# Minibinder swaps against an actinomycete O-acetyl-ADP-ribose deacetylase

The binder covered a surface made mostly of loops, one rich in glycine, with a short stretch of helix at the edge. The target was an O-acetyl-ADP-ribose deacetylase from Actinomycetes, and the 80-residue minibinder met it chiefly through its first and third helices. Nothing here was made or assayed, and all structures and binding outcomes were computed.

Target sequence: MSPQIRTGRGDITETEVDAVVNAANSALLGGGGVDGAIHRRGGPAILDECRGLRAGRYPDGLPTGRAVATTAGDLPARWVIHAVGPVYAKREDRSHLLASAYRESLRVADELGARTVAFPAISAGIYGWPVPDAARIAVETVRAADTAVEVVRFVLFDDAVLAAFEAAART

Starting binder: MEEEDQFFEEAFKRITKIGQELVDNNESAEQVKQRLQQLRQKYKQEFRRQFGGPNEEYYLEQFDAQFRDIKSQILEQAEQ

Predicted starting complex, target first:
Amino acid sequence: MSPQIRTGRGDITETEVDAVVNAANSALLGGGGVDGAIHRRGGPAILDECRGLRAGRYPDGLPTGRAVATTAGDLPARWVIHAVGPVYAKREDRSHLLASAYRESLRVADELGARTVAFPAISAGIYGWPVPDAARIAVETVRAADTAVEVVRFVLFDDAVLAAFEAAART
Amino acid sequence: MEEEDQFFEEAFKRITKIGQELVDNNESAEQVKQRLQQLRQKYKQEFRRQFGGPNEEYYLEQFDAQFRDIKSQILEQAEQ
């Protein structure tokens, strides 16, 4: 069953959902942008669990296109799902890795029993993915998912990215 | 979002864009690596200048974690 898609302008670290997806890097140890904000606002418990994942399950880091959950710490969510998107490549079609980041996040959300999930625009910021195409892939992937997640919220920081996701959701 | 997070987001957008342009211009993997390392050092120095304080090393460790992933993914593109 596919989830209801909602789009909105906002700060994902303040979004009340079961799971918040982090645009993570493979190191899982924090980073810039949304990743930095999540760790700062969520407190040290998130990073402590990420260190445990790096010491155990992911000693070489979380591969591109994969996702893994931690506590959400002090965020108004139950879990953070850390997803690693691809850096945009003009000469190689990496779209399957971006789609995989969304698909794997929903699979993890199902394992957790999460019914509501908030996504940033994975790869469309720091990783340089063209915004209209990132929005298209995100919406298409979520629409095609067979998941127990009831509501997916795309929580977008600026108006240009929001407009692209609204346009994608209309098609 | 804190000023430090905004600084890093803009720095990484720039690093990624430059790395992509070097790959698109068929620069060697070694040249791409050298240029990315120069950008890393430039932005770390600028961060220390603008935001020096008790949490400086925490932020710089997060910066290096993000940088390593961007570099790895861009160098994969350069090696194709």
């Amino acid at each position: 069953m596919s989830p209801q898609i909602r789009t909105g302008r906002g700060d994902i670290t303040e979004t009340e959902v079961d799971a918040v997806v982090n645009a993570a890097n493979s190191a899982l140890l924090g980073g810039g942008g949304v990743d930095g904000a999540i760790h700062r606002r969520g407190g040290p418990a998130i990073l402590d669990e990420c260190r445990g994942l790096r010491a155990g399950r992911y000693p070489d880091g979380l591969p591109t296109g994969r996702a893994v959950a931690t506590t959400a710490g002090d965020l108004p969510a139950r879990w953070v799902i850390h997803a690693v998107g691809p850096v945009y490549a003009k000469r190689e079609d990496r779209s399957h890795l971006l789609a995989s980041a969304y698909r794997e996040s929903l699979r993890v959300a199902d394992e957790l029993g999460a019914r509501t999930v908030a996504f940033p625009a994975i790869s469309a910021g720091i990783y340089g993915w063209p915004v209209p195409d990132a929005a298209r892939i995100a919406v298409e992937t979520v629409r095609a998912a067979d998941t127990a997640v009831e509501v997916v919220r795309f929580v977008l920081f600026d108006d240009a990215v929001l407009a692209a996701f609204e346009a994608a959701a209309r098609t | 979002m804190e000023e430090e997070d905004q600084f890093f987001e803009e720095a990484f957008k720039r690093i990624t864009k430059i790395g992509q342009e070097l790959v698109d211009n068929n620069e060697s993997a070694e040249q791409v690596k050298q240029r990315l390392q120069q950008l890393r050092q430039k932005y770390k120095q600028e961060f220390r200048r603008q935001f020096g304080g008790p949490n400086e090393e925490y932020y710089l460790e997060q910066f290096d974690a993000q940088f390593r992933d961007i570099k790895s993914q861009i160098l994969e593109q350069a090696e194709q």

Each mutant was built from, and compared with, the best design so far, called the incumbent. All swaps were in the binder.

## 1. Gln66→Glu

Gln66, in helix 3, hydrogen-bonded to the target's Asn25 and Tyr127. The mutant was predicted to bind worse and was dropped. Glutamate kept the Tyr127 bond, lost the one to Asn25 and lay near the target's Asp35. Charge repulsion and the loss of an amide donor probably both contributed.

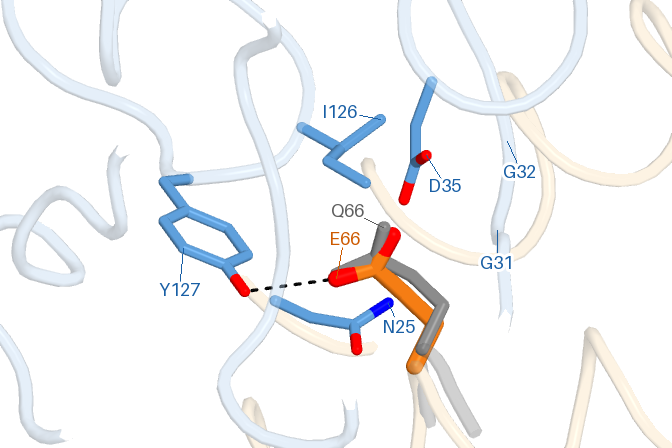
Gln66→Glu near the target's Asn25, Asp35 and Tyr127, with the old side chain gray, the new one orange and target residues blue. Throughout, dashed lines are the polar contacts of just the one model drawn; a bond that most other predictions lack is treated as absent in the text.

## 2. Asp5→Glu/Phe8→Leu/Asp69→Glu/Gln73→Lys

In helix 1, Asp5 formed a salt bridge with the target's Arg40, and Phe8 grazed Gly32. In helix 3, Asp69 hydrogen-bonded to the target's Ser26 and Tyr127, and Gln73 to Arg94 and the backbone of Gly85 and Val87.

Predicted binding was far worse, so the incumbent stayed. Glu5 kept the salt bridge, but Leu8 made no steady contact and Glu69 lost the Tyr127 bond. Lys73 traded the glutamine's bonds for one to the target's Thr64. Unable to accept hydrogen bonds, lysine may have suited the site poorly, though no swap was isolated.

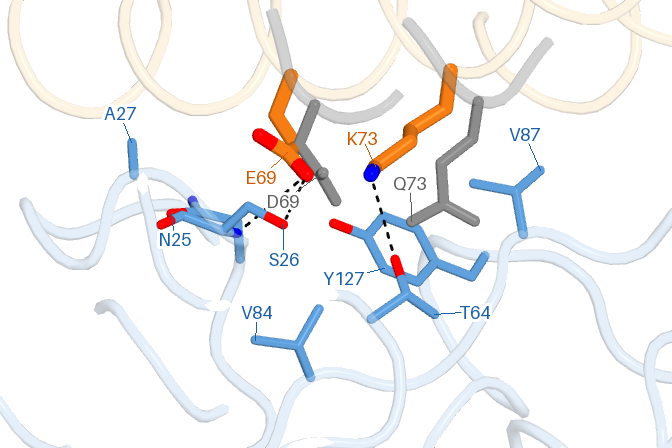
Gln73→Lys and Asp69→Glu with the target's Ser26, Thr64, Val87 and Tyr127.

## 3. Phe12→Leu/Gln20→Met/Ala65→Ser/Gln73→Arg

Phe12 rested against the target's Gly32 and Ile126, and Gln20 bonded to the Tyr88 backbone, both from helix 1. Ala65 brushed the target's Asn25, Ala27 and Gly30, while Gln73 held the loop around Val87.

This mutant was also predicted to bind far worse and was discarded. Leu12 retained only Ile126, Met20 lay against the target's Val87 and Ala89, and Ser65 hardly engaged. Arg73 found new partners in the target's Thr64 and Tyr127 but lost the bonds to Val87 and Arg94. A positive charge near Arg94 was a plausible, unproven cause.

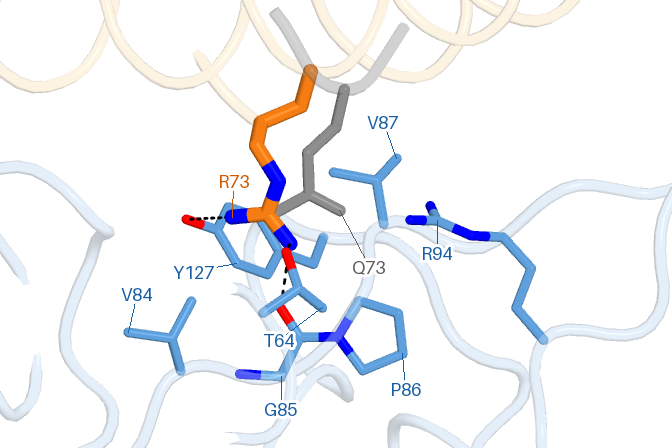
Gln73→Arg among the target's Thr64, Gly85, Val87, Arg94 and Tyr127.

## 4. Asp69→Tyr

Asp69 sat against the target's Asn25 and bonded to Ser26 and Tyr127. With tyrosine there, the binder was predicted to bind better, and this mutant became the incumbent. The ring contacted the target's Asn25, Ser26, Val84 and Tyr127, with hydrogen bonds extending to Thr64 and the Gly85 backbone. Tyrosine apparently filled space that aspartate could not, while its hydroxyl satisfied polar groups at the far end.

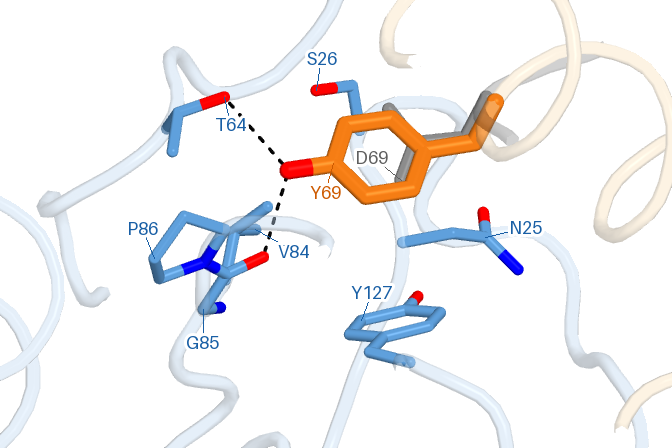
Asp69→Tyr amid the target's Asn25, Ser26, Thr64, Val84, Gly85 and Tyr127.

## 5. Tyr69→Asn

Tyr69 spanned the target's surface from Asn25 to Thr64 and Gly85. Shortening it gave far worse predicted binding, and tyrosine was retained. Asparagine bonded to the target's Ser26 and Tyr127 much as aspartate had, but missed Val84, Thr64 and Gly85. Tyrosine's advantage therefore seemed to lie in bulk and reach, beyond simply removing a charge.

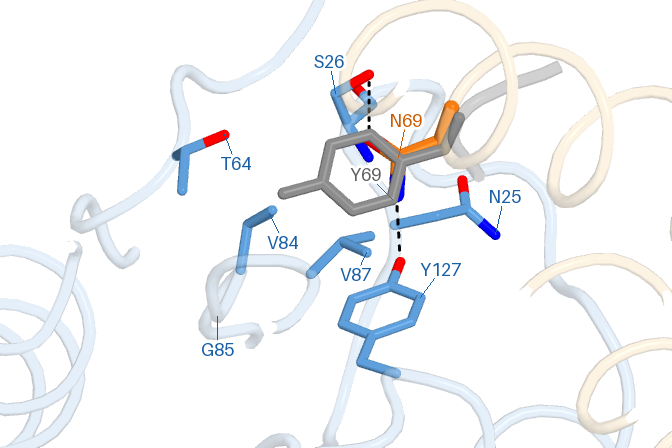
Tyr69→Asn with the target's Ser26, Thr64, Val84, Gly85 and Tyr127.

## 6. Gln80→Ala

The C-terminal Gln80 only skimmed the target's Glu92. Predicted binding was essentially unchanged, and the swap was not kept. Alanine made no lasting contact, suggesting that this end contributed little.

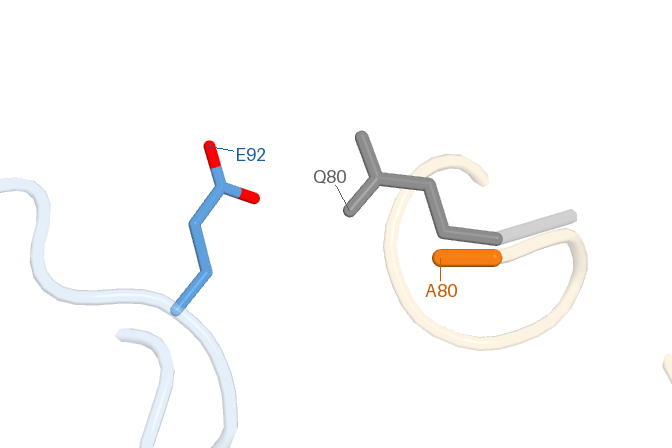
Gln80→Ala beside the target's Glu92.

## 7. Val23→His/Gln66→His/Tyr69→Asn/Gln77→Val

Val23, in helix 1, touched the target's Arg91, and Gln77, in helix 3, touched Ala89. Gln66 and Tyr69 both engaged the target's Asn25 and Tyr127.

The combination was predicted to bind far worse and was set aside. His23 preserved the Arg91 contacts, His66 lost the Asn25 bond, Val77 disengaged and Asn69 again fell short. Mutant 5 suggested that losing Tyr69 could explain the decline by itself.

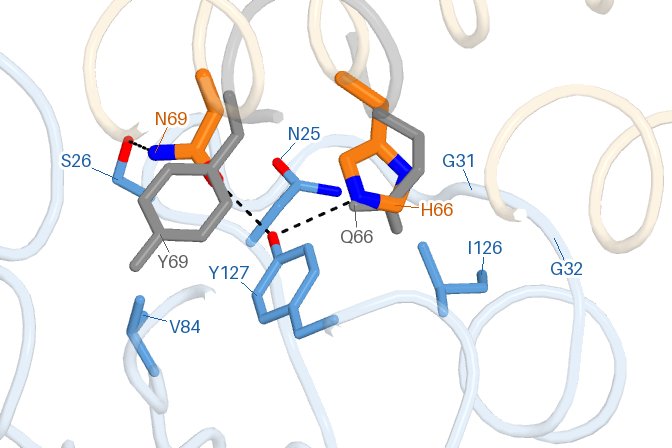
Tyr69→Asn and Gln66→His near the target's Asn25, Ser26, Ile126 and Tyr127.

## 8. Asp24→Ala/Gln62→Arg/Ala65→Val/Gln77→Leu

Asp24, in helix 1, lightly touched the target's Lys90 and Arg91. In helix 3, Gln62 lay against the target's Gly30, Ala65 glanced off the same loop, and Gln77 met Ala89.

The mutant was predicted to bind about as well as the incumbent, which stayed. Ala24 had no steady partner, and Arg62 and Val65 made only faint contact. Leu77 added packing against the target's Glu92 and Arg94 without evident net benefit.

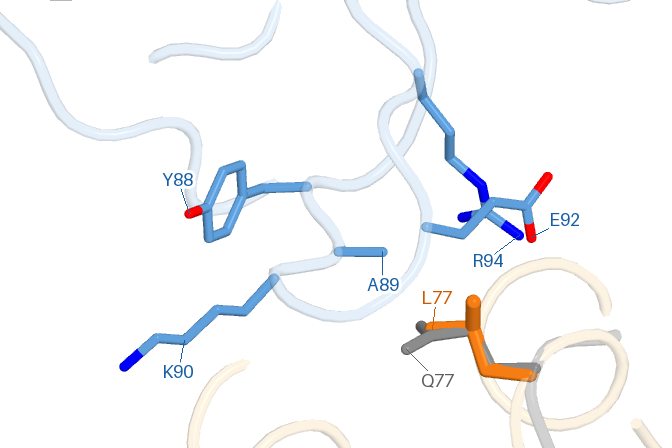
Gln77→Leu with the target's Ala89, Glu92 and Arg94.

## 9. Met1→Ile/Asp5→Ala/Asn26→Gln/Glu76→Arg

The N-terminal Met1 touched the target's Phe157. Asp5, the loop residue Asn26 and Glu76 of helix 3 paired with the target's Arg40, Arg91 and Arg94, respectively.

Together the swaps were predicted to bind worse, and none was carried forward. Ile1 shifted to the target's Arg40, and the arginine pairings all faded to slight contact. Reversing the charge opposite Arg94 may have been costly, but the effects could not be separated.

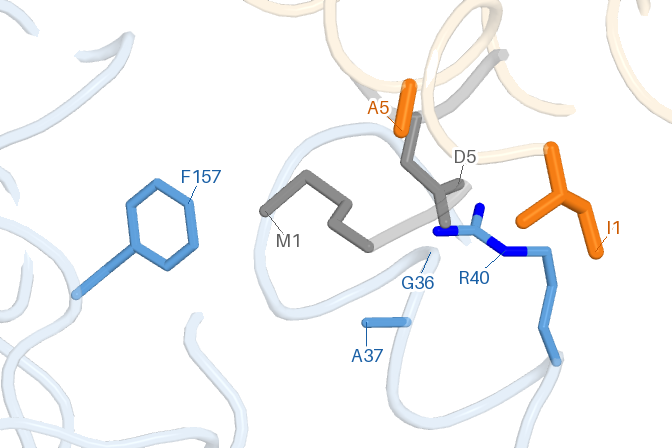
Asp5→Ala and Met1→Ile with the target's Gly36, Arg40 and Phe157.

## 10. Asp5→Tyr

Asp5 formed its salt bridge with the target's Arg40 near the interface edge. Replacing it made little predicted difference, and aspartate stayed. Tyrosine lay against the target's Gly36, so either the bridge was worth little or the new packing offset its loss.

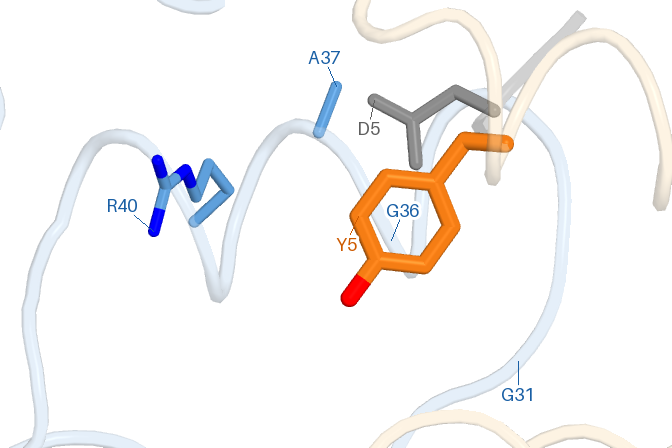
Asp5→Tyr near the target's Gly36 and Arg40.

## 11. Asp5→Phe

Phenylalanine replaced the same partner of the target's Arg40. Predicted binding again matched the incumbent's, and the swap was not adopted. The ring rested on the target's Gly36 and Arg40, further suggesting that this position did not require a charge.

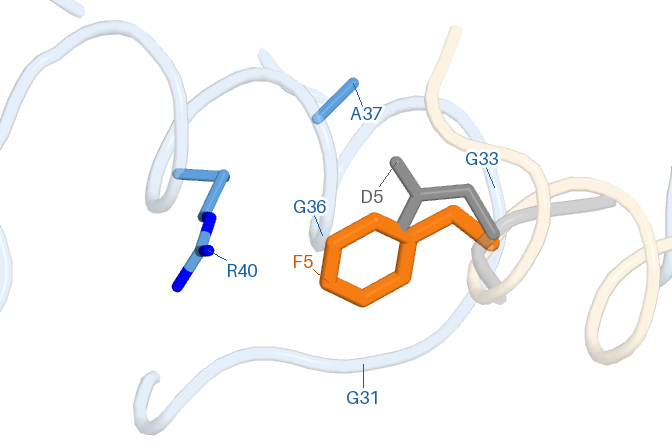
Asp5→Phe near the target's Gly36, Ala37 and Arg40.

## 12. Lys13→Glu/Val23→Leu/Tyr58→Glu/Gln73→Arg

Lys13, in helix 1, contacted the target's Gly125 and Ile126, and Val23 met Arg91. In helix 3, Tyr58 grazed the target's His39 and Leu47, while Gln73 now bonded to Thr64, Arg94 and the Val87 backbone.

The mutant was predicted to bind far worse and was rejected. It could not be placed reliably on the target, so contacts offered no explanation. Like mutants 2 and 3, it carried a basic residue at position 73.

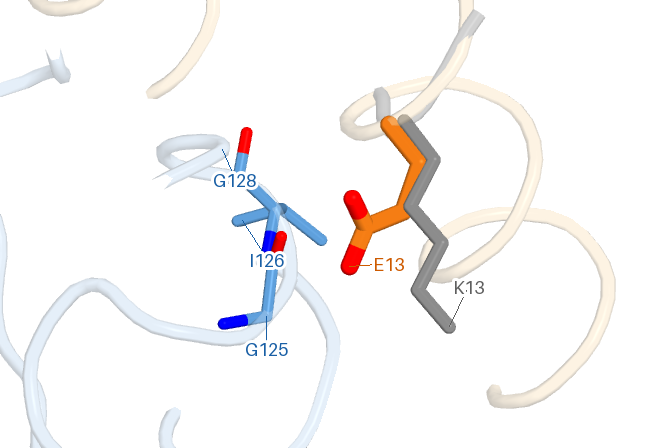
Lys13→Glu, laid onto the incumbent's pose, beside the target's Gly125, Ile126 and Gly128.

## 13. Gln62→Gly

Gln62 leaned on the target's Gly30. Removing its side chain left predicted binding about level, and the incumbent stood. Glycine only brushed the target's Leu29, Gly30 and Gly31, implying that the original contact was dispensable.

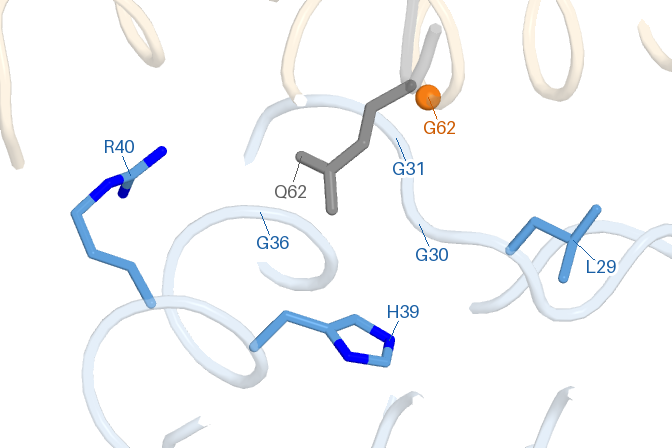
Gln62→Gly opposite the target's Leu29, Gly30 and Gly31.

## 14. Tyr59→Asn

Tyr59, in helix 3, lay against the target's Arg40. The mutant was predicted to bind neither better nor worse and was not kept. Asparagine hydrogen-bonded to the same arginine, perhaps an even exchange for the ring's packing.

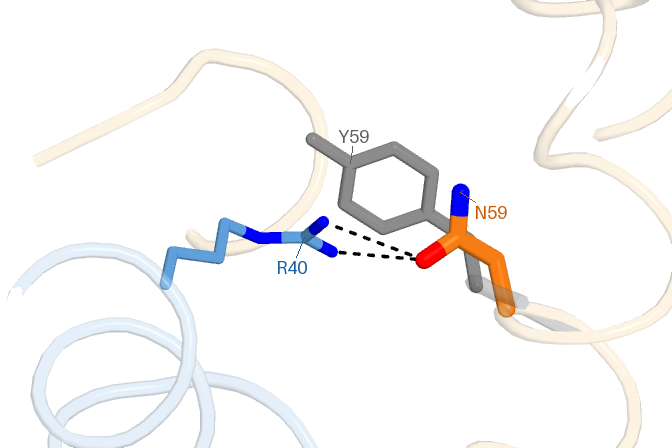
Tyr59→Asn beside the target's Arg40.

## 15. Gln20→Leu/Tyr58→Glu/Gln62→Gly/Ala65→Gly

Gln20 by now barely reached the target's Tyr88, Ala89 and Lys90, and Tyr58 only skimmed His39 and Leu47. Gln62 and Ala65 faced the target's loop around Gly30.

This mutant was predicted to bind better and became the incumbent. Leu20 packed against the target's Val87 and Glu58 against Leu47, while both glycines made only light contact. The binder's unchanged Glu61 gained contact with the target's Leu29 and a salt bridge to Arg51, and Asp5 formed a backbone-to-backbone hydrogen bond with Gly33. Smaller side chains may have let helix 3 settle closer. However, Gln62→Gly alone had been neutral, and no single swap could be credited.

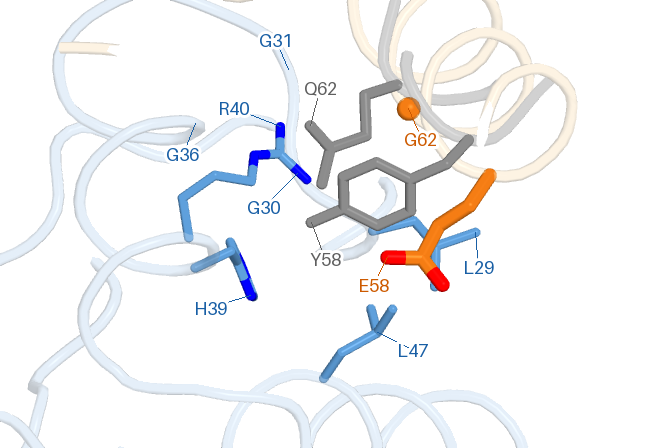
Gln62→Gly and Tyr58→Glu with the target's Leu29, Gly30, His39 and Leu47.

## What the predictions favored

Mutant 15 was the best design overall, carrying Gln20→Leu/Tyr58→Glu/Gln62→Gly/Ala65→Gly/Asp69→Tyr. It was predicted to bind far better than the starting design, with a confidently modelled interface.

Final binder: MEEEDQFFEEAFKRITKIGLELVDNNESAEQVKQRLQQLRQKYKQEFRRQFGGPNEEEYLEGFDGQFRYIKSQILEQAEQ

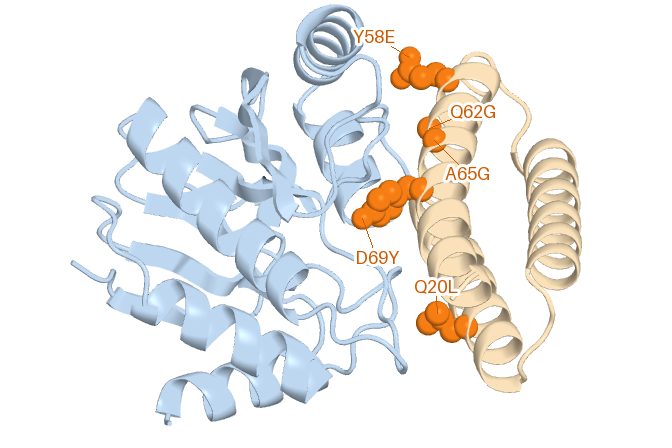
The final complex, with the target pale blue, the binder pale orange and side chains that differ from the start as orange spheres.

The predictions most clearly favored tyrosine at binder position 69, whose ring and hydroxyl could span the target's surface from Asn25 to Thr64 and Gly85. They preferred glutamine to an acid at 66, near the target's Asp35. Glutamine at 73 also appeared suitable, although its replacements were tested only in groups. From helix 1, Phe12 and Thr16 held the target's Ile126 and Tyr127, while Glu61 and Glu76 in helix 3 paired with Arg51 and Arg94.

Leucine at 20, glutamate at 58 and glycines at 62 and 65 were favored as a set, and positions 5, 59 and 80 tolerated their single swaps. The predictions argued against a short polar residue at 69, a negative charge at 66 and, less certainly, a positive charge at 73 or 76 facing the target's Arg94.